Mutating an antibody Fv against an acyl carrier protein

The target was an acyl carrier protein from Actinomycetes, with this sequence: MSVPVRPQHEAHLEVTVSIPDIDVPLRDDIRAVVADILEIDAADIGWTTGFRGEHGADSLTAIEILSALERRFGITIDQDLLSTMTDLSNTYAVIVEAVGKR

The starting Fv, its heavy chain (HC) and light chain (LC) each numbered sequentially, was: VH: QVQLVQSGAEVKKPGSSVKVSCKASGGSVRLLDVSWVRQAPGQGLEWMGGIDLVFGTANYAQKFQGRVTITADESTSTAYMELSSLRSEDTAVYYCARLILLYDPEDPGRGKFEVIWGQGTTVTVSS VL: QSALTQPASVSASPGQSITISCTGTSSDVGYYNYVSWYQQHPGKAPKLLIFDVSKRPSGVSHRFSGSKSGNTASLTISGLQAEDEADYYCSSRTSSYNYVFGTGTKVTVL

Every structure and every change in binding described here was computed, not measured in the lab.

The first candidate combined HC Leu99 to Tyr with LC Tyr34 to Ser. The leucine, in CDR-H3, rested against target Ser59, Leu60 and Ile63. The tyrosine, in CDR-L1, covered target Gly56 and Ala57 and hydrogen-bonded to Thr61. In the predictions, the pair appeared to compromise binding severely, so the starting design remained the template. No reliable pose emerged. Crowding at one site or lost coverage at the other could have been responsible.

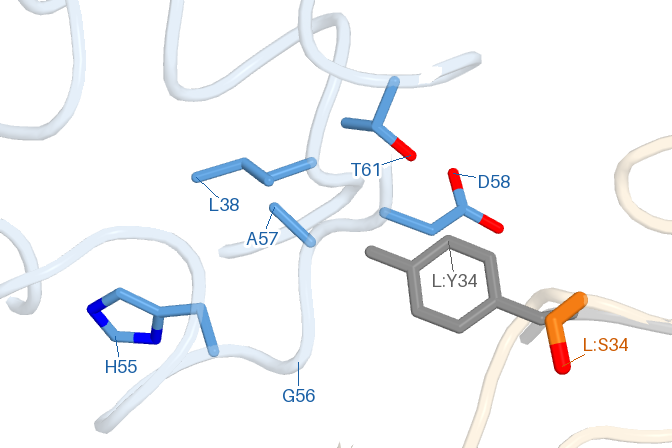
LC Tyr34 to Ser, laid onto the earlier pose near target Gly56, Ala57 and Thr61, with the old side chain gray, the new one orange and the target blue. Dashes in these pictures mark polar contacts in a single prediction; the text goes by what most predictions agree on, which may be fewer bonds.

Next came HC Thr57 to Ala, in CDR-H2, where the threonine lay against target Arg52 and hydrogen-bonded to it. As a result of this mutation, predicted affinity was gained, and the candidate became the template. The alanine only grazed Arg52, and a backbone hydrogen bond from HC Gly111 to target Ser67 also disappeared. Lost contacts hardly explain a gain, though a smaller neighbor may have given the arginine room to settle.

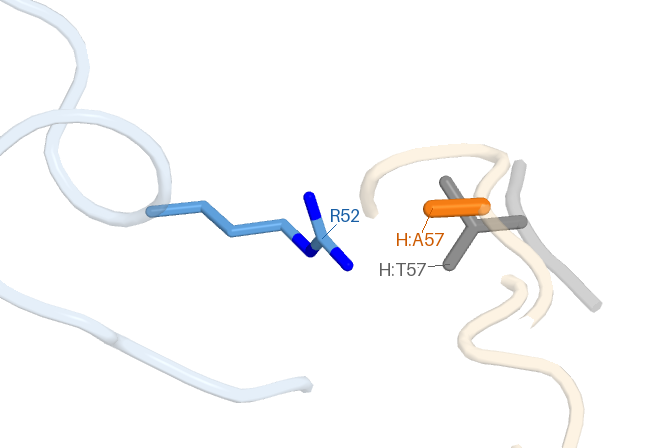
HC Thr57 to Ala, beside target Arg52.

The third candidate carried LC Tyr31 to Phe, at a CDR-L1 residue that just brushed target Pro4. Under this mutation, modelled affinity moved downward, and the template was kept. The phenylalanine had no lasting contact with the target, although HC Asp52 gained a hydrogen bond to the backbone of target Ser59. The contacts left the loss unexplained.

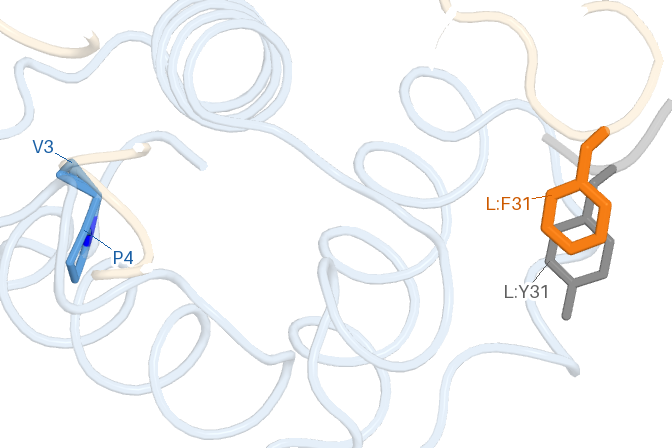
LC Tyr31 to Phe, with target Val3 and Pro4.

The fourth paired HC Tyr103 to Leu with LC Tyr32 to Gln. The HC tyrosine, in CDR-H3, skimmed target Gln79, while the LC tyrosine leaned on target His55 and Gly56. Together they improved predicted affinity, and both entered the template. HC Leu103 now nestled against Gln79, whereas LC Gln32 kept only a light touch. LC Tyr34 traded target Ala57 for Asp58 and bonded to the Gly56 backbone, and HC Asp52 bonded to the backbone of target Ser59. Despite some contacts lost elsewhere, smaller side chains may have allowed a closer fit, but neither mutation could be credited alone.

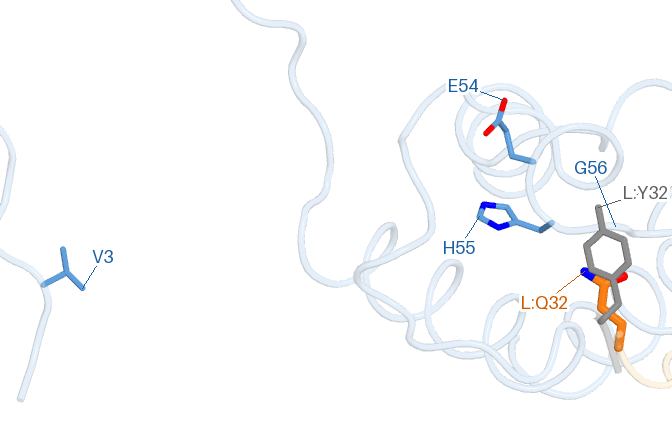
LC Tyr32 to Gln, near target His55 and Gly56.

Then we come to LC Gln32 to Leu with LC Phe51 to Asn. The glutamine lightly touched target His55 and Gly56, and the phenylalanine, a framework residue, sat against target Leu60. The combination appeared to compromise modelled binding and was dropped. LC Leu32 settled onto Gly56, but LC Asn51 scarcely reached Leu60, and HC Leu99 lost target Ser59. Putting a small polar amide beside an exposed leucine was a plausible cost, though it was not tested separately.

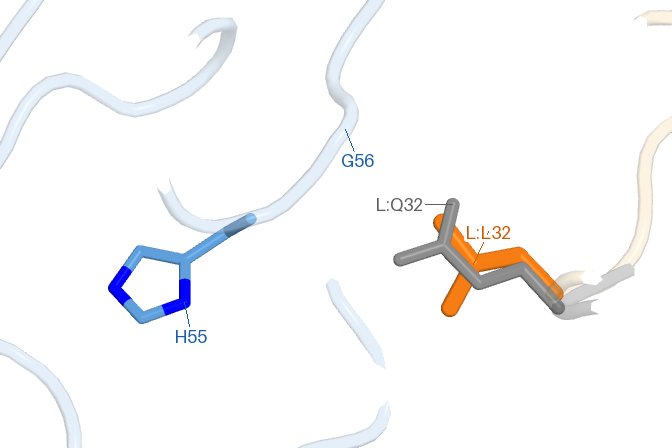
LC Gln32 to Leu, near target His55 and Gly56.

The sixth candidate was HC Phe113 to Thr, changing a CDR-H3 ring that also lay on target Leu60. With this mutation, predicted affinity was lost, and the template stood. The threonine contacted both Leu60 and Ile63, but HC Leu99 let go of Ile63, and HC Arg30 lost its salt bridge to target Asp80. The ring may have supported the surrounding interface in a way a smaller side chain could not.

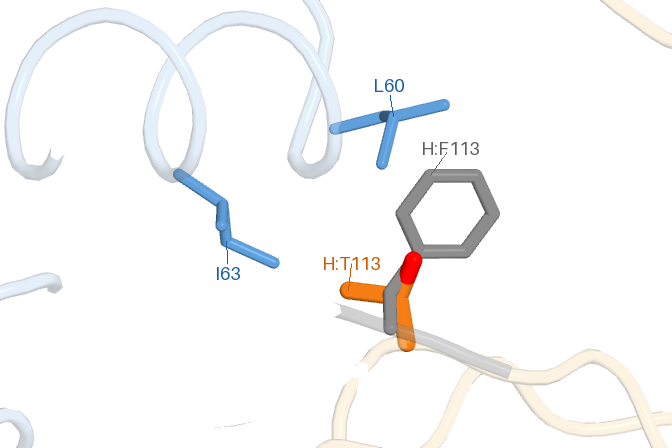
HC Phe113 to Thr, against target Leu60 and Ile63.

The seventh joined HC Leu53 to Val, in CDR-H2, with HC Gly109 to Asn, in CDR-H3. The leucine grazed target Ser59, and the glycine's backbone hydrogen-bonded to target Glu70 and Arg71. Under these mutations, computed affinity moved downward, so neither was retained. HC Val53 remained a marginal contact, and HC Asn109 had no persistent partner. Contacts appeared elsewhere, but perhaps did not make up for the backbone bonds that glycine's flexibility had allowed.

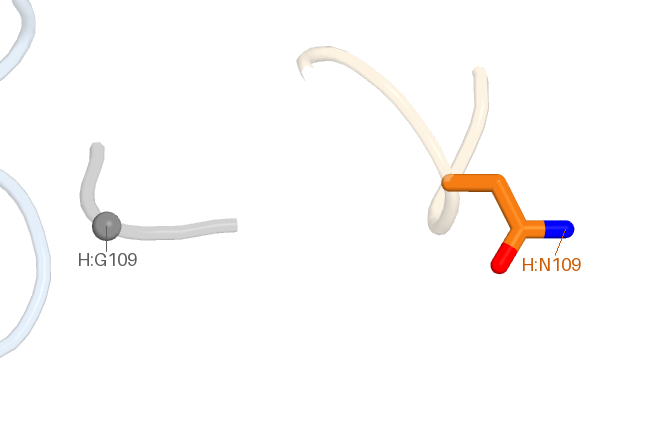
HC Gly109 to Asn, with the old binder laid onto the new pose and no target residue close enough to be drawn.

Candidate eight made two CDR-H3 mutations, HC Leu101 to Arg and HC Phe113 to Met. The leucine lay against target Ile63 and Gln79, and the phenylalanine against target Leu60. The pair greatly weakened predicted affinity and was set aside. Both new residues kept those partners, and the arginine even added a salt bridge to target Glu70, while HC Phe55 lost target Thr86. Long, flexible side chains may have fitted this largely nonpolar patch less well.

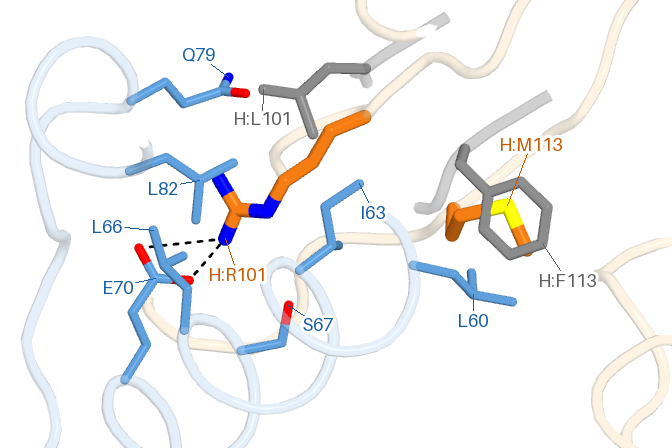
HC Leu101 to Arg and HC Phe113 to Met, with target Leu60, Ile63, Glu70 and Gln79.

The ninth combined HC Gly109 to His with LC Tyr97 to Lys. The glycine made its backbone bonds to target Glu70 and Arg71. The tyrosine, in CDR-L3, lay on target Arg52 and Gly56 and hydrogen-bonded to the Arg52 backbone. In the model, these appeared to compromise binding badly, and the template was unchanged. The histidine bonded to target Asp78 instead, and the lysine contacted only target Gly53. Both original sets of contacts were gone, and a positive charge was probably unwelcome near Arg52.

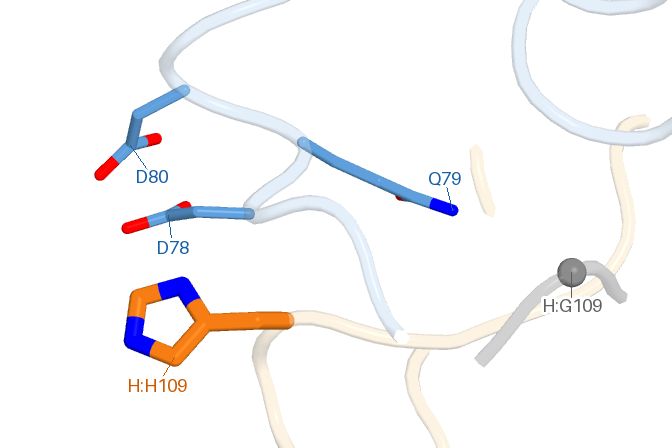
HC Gly109 to His, with the old binder laid onto the new pose, near target Asp78, Gln79 and Asp80.

The tenth was HC Leu101 to Ile, again at the residue touching target Ile63 and Gln79. As a result, predicted affinity was lost, and the leucine stayed. Isoleucine kept both partners, and new contacts formed elsewhere, so the contacts offered no explanation. Since this isomer fell short, as had the arginine-containing pair, leucine's particular shape may have mattered.

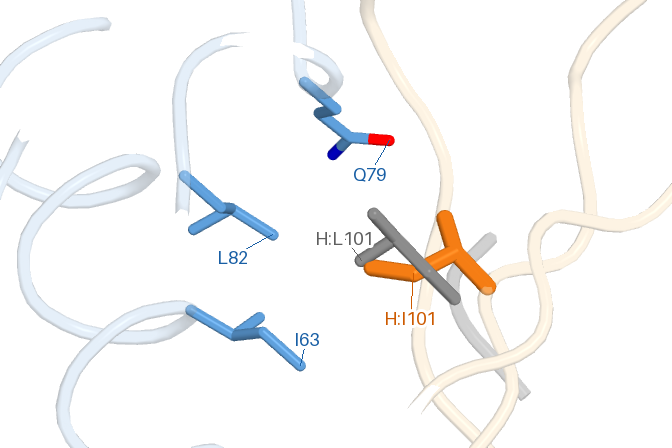
HC Leu101 to Ile, among target Ile63, Gln79 and Leu82.

Next were HC Pro108 to Arg and LC Tyr97 to Glu. The proline, in CDR-H3, rested on target Glu70 and Ile75, and the tyrosine held target Arg52 and Gly56. Under this pair, modelled affinity moved sharply downward, and both were discarded. The new arginine merely brushed target Thr76, while the glutamate formed a salt bridge with Arg52. Charge pairing seemingly could not repay the loss of the tyrosine's ring, the proline's rigidity, or both.

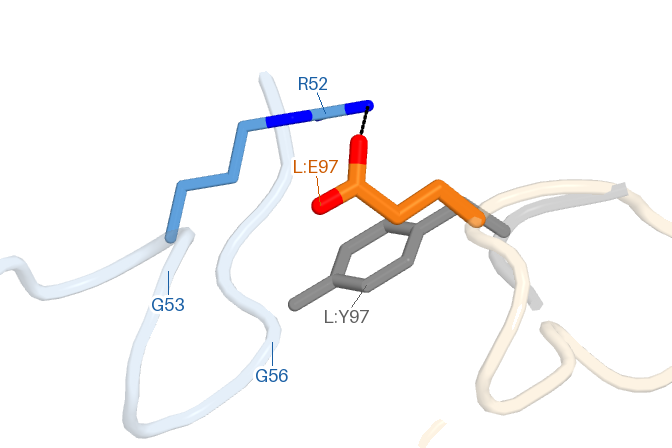
LC Tyr97 to Glu, with target Arg52, Gly53 and Gly56.

Candidate twelve carried HC Gly109 to His alone, replacing the glycine bonded to target Glu70 and Arg71. This weakened predicted affinity, and the template held. The histidine only skimmed target Asp78 and Gln79. Like asparagine, it gave up the backbone bonds, suggesting that the loop needed glycine here. The drop was milder than in candidate nine, which implied that LC Lys97 had added a cost of its own.

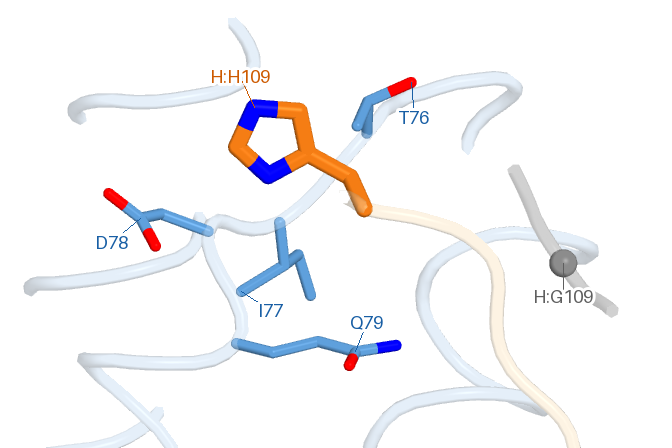
HC Gly109 to His, with the old binder laid onto the new pose, beside target Thr76, Ile77, Asp78 and Gln79.

The thirteenth introduced HC Leu103 to Arg and LC Tyr97 to Arg. The leucine had contacted target Gln79, and the tyrosine target Arg52 and Gly56. In the predictions, the pair appeared to compromise binding heavily, and it was not kept. HC Arg103 formed a salt bridge to target Glu70 and bonded to the Ile77 backbone. However, LC Arg97 sat near the like charge of Arg52, the pose shifted, and HC Asn59 lost its bond to Arg52. Repulsion may have compounded the loss of the ring.

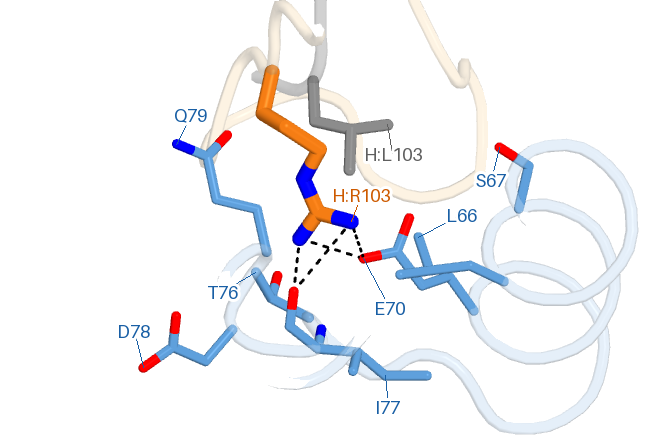
HC Leu103 to Arg, near target Glu70, Ile77 and Gln79.

That CDR-H2 asparagine was itself mutated next, in HC Asn59 to Asp. It had hydrogen-bonded to target Arg52. With the mutation, computed affinity was lost, so asparagine remained. The aspartate made a salt bridge to Arg52, while LC Tyr34 lost its bond to the backbone of target Gly56. HC Asp52 already paired with that arginine, and a second carboxylate may have cost more to desolvate than it returned.

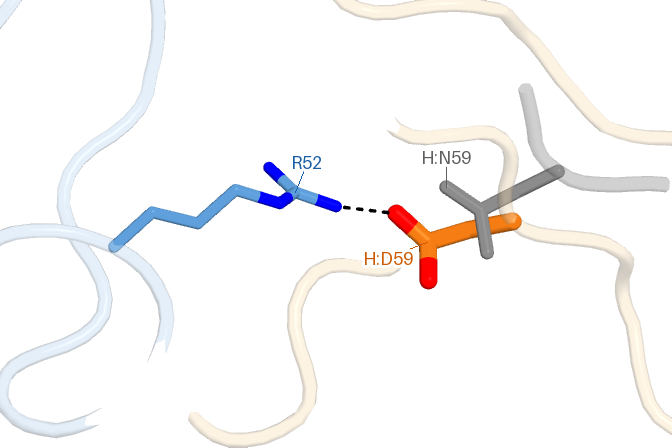
HC Asn59 to Asp, beside target Arg52.

The fifteenth paired HC Pro105 to Thr with LC Tyr97 to Gln. The proline, in CDR-H3, grazed target Thr76, and the tyrosine lay on target Arg52 and Gly56. Under these mutations, predicted affinity moved steeply downward, leaving the template in place. The threonine found no stable contact, and the glutamine only brushed target Arg52, Gly53 and Gly56. Positive, negative and neutral replacements for LC Tyr97 had now all accompanied large losses. That pointed to the tyrosine itself, although each came with another mutation.

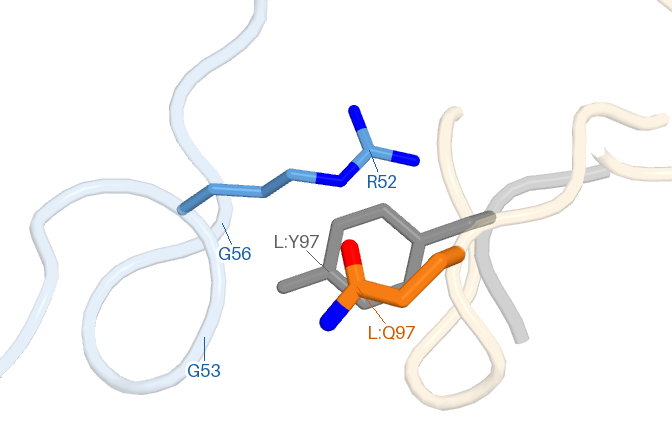
LC Tyr97 to Gln, with target Arg52, Gly53 and Gly56.

Then came HC Asp33 to Thr, in CDR-H1, where the aspartate hydrogen-bonded to target Ser59. This mutation weakened modelled affinity and was not carried forward. The threonine hardly reached Ser59. LC Arg93 gained a salt bridge to target Asp58, but that apparently did not compensate. A carboxylate probably offered the serine a better-placed, stronger acceptor.

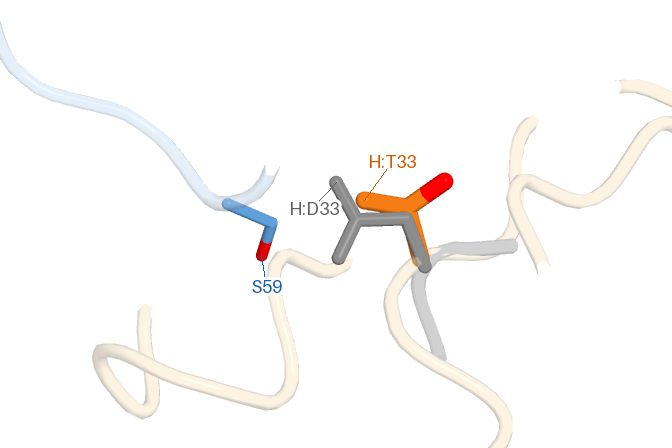
HC Asp33 to Thr, with the old binder laid onto the new pose, at target Ser59.

Candidate seventeen combined HC Leu102 to Gly with LC Tyr34 to Phe. The leucine, in CDR-H3, had no regular target contact. The tyrosine covered target Gly56 and Asp58 and bonded to the Gly56 backbone. In the model, the pair appeared to boost binding, and it became the template. HC Gly102 made a backbone hydrogen bond to target Gln79, and HC Arg110 bonded to the backbone of target Ile77. LC Phe34 kept the ring contacts without the hydrogen bond, and LC Asn33 lost its bond to target Glu39. Glycine may have let CDR-H3 approach more closely while the LC ring preserved coverage, but their contributions were not separated.

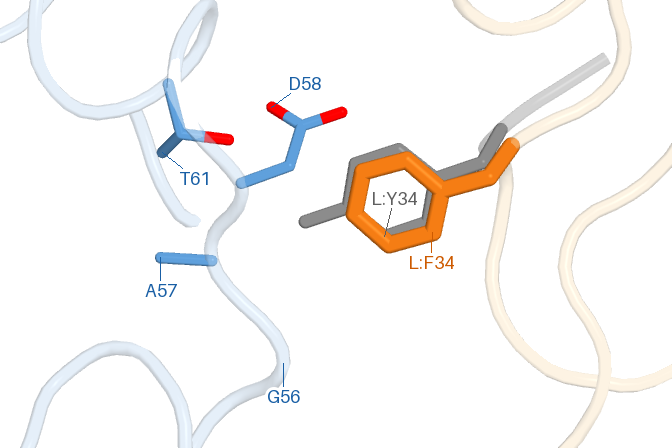
LC Tyr34 to Phe, near target Gly56, Ala57, Asp58 and Thr61.

That template was the best design overall, with a confidently modelled interface and far better predicted binding than the start. It carried HC Thr57 to Ala, Leu102 to Gly and Tyr103 to Leu, along with LC Tyr32 to Gln and Tyr34 to Phe.

Its sequence was: VH: QVQLVQSGAEVKKPGSSVKVSCKASGGSVRLLDVSWVRQAPGQGLEWMGGIDLVFGAANYAQKFQGRVTITADESTSTAYMELSSLRSEDTAVYYCARLILGLDPEDPGRGKFEVIWGQGTTVTVSS VL: QSALTQPASVSASPGQSITISCTGTSSDVGYQNFVSWYQQHPGKAPKLLIFDVSKRPSGVSHRFSGSKSGNTASLTISGLQAEDEADYYCSSRTSSYNYVFGTGTKVTVL

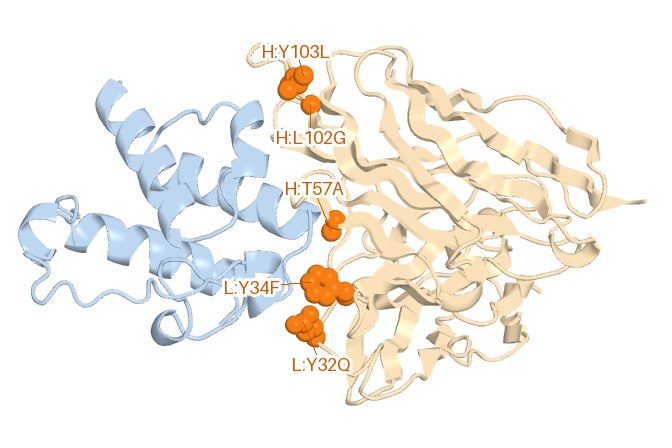
The whole final complex, with the target pale blue, the binder pale orange and the side chains that differ from the start as orange spheres.

So what did this target want from a binder? Over its helical Leu60 and Ile63 and nearby Gln79, the predictions favored well-fitted nonpolar side chains: leucines at HC 99, 101 and 103, and phenylalanines at HC 113 and LC 51. Around target Arg52 and the Gly56 to Asp58 loop, they favored rings, namely HC Phe55, LC Tyr97 and LC Phe34, with a small alanine at HC 57 and, tentatively, glutamine at LC 32.

The favored polar contacts were specific. HC Asp33 and Asp52 held target Ser59, while HC Asp52 and a neutral HC Asn59 held target Arg52. HC Arg30, HC Arg110 and LC Lys55 paired with target Asp80, Glu70 and Glu64, respectively, though these three residues were never varied. Glycines at HC 102 and 109 seemed to suit the path of CDR-H3.

The predictions argued against replacing LC Tyr97, shrinking the rings over target Leu60, or adding charge simply to make a salt bridge. Every candidate whose new side chain formed one fared worse, whereas every predicted gain came with smaller side chains.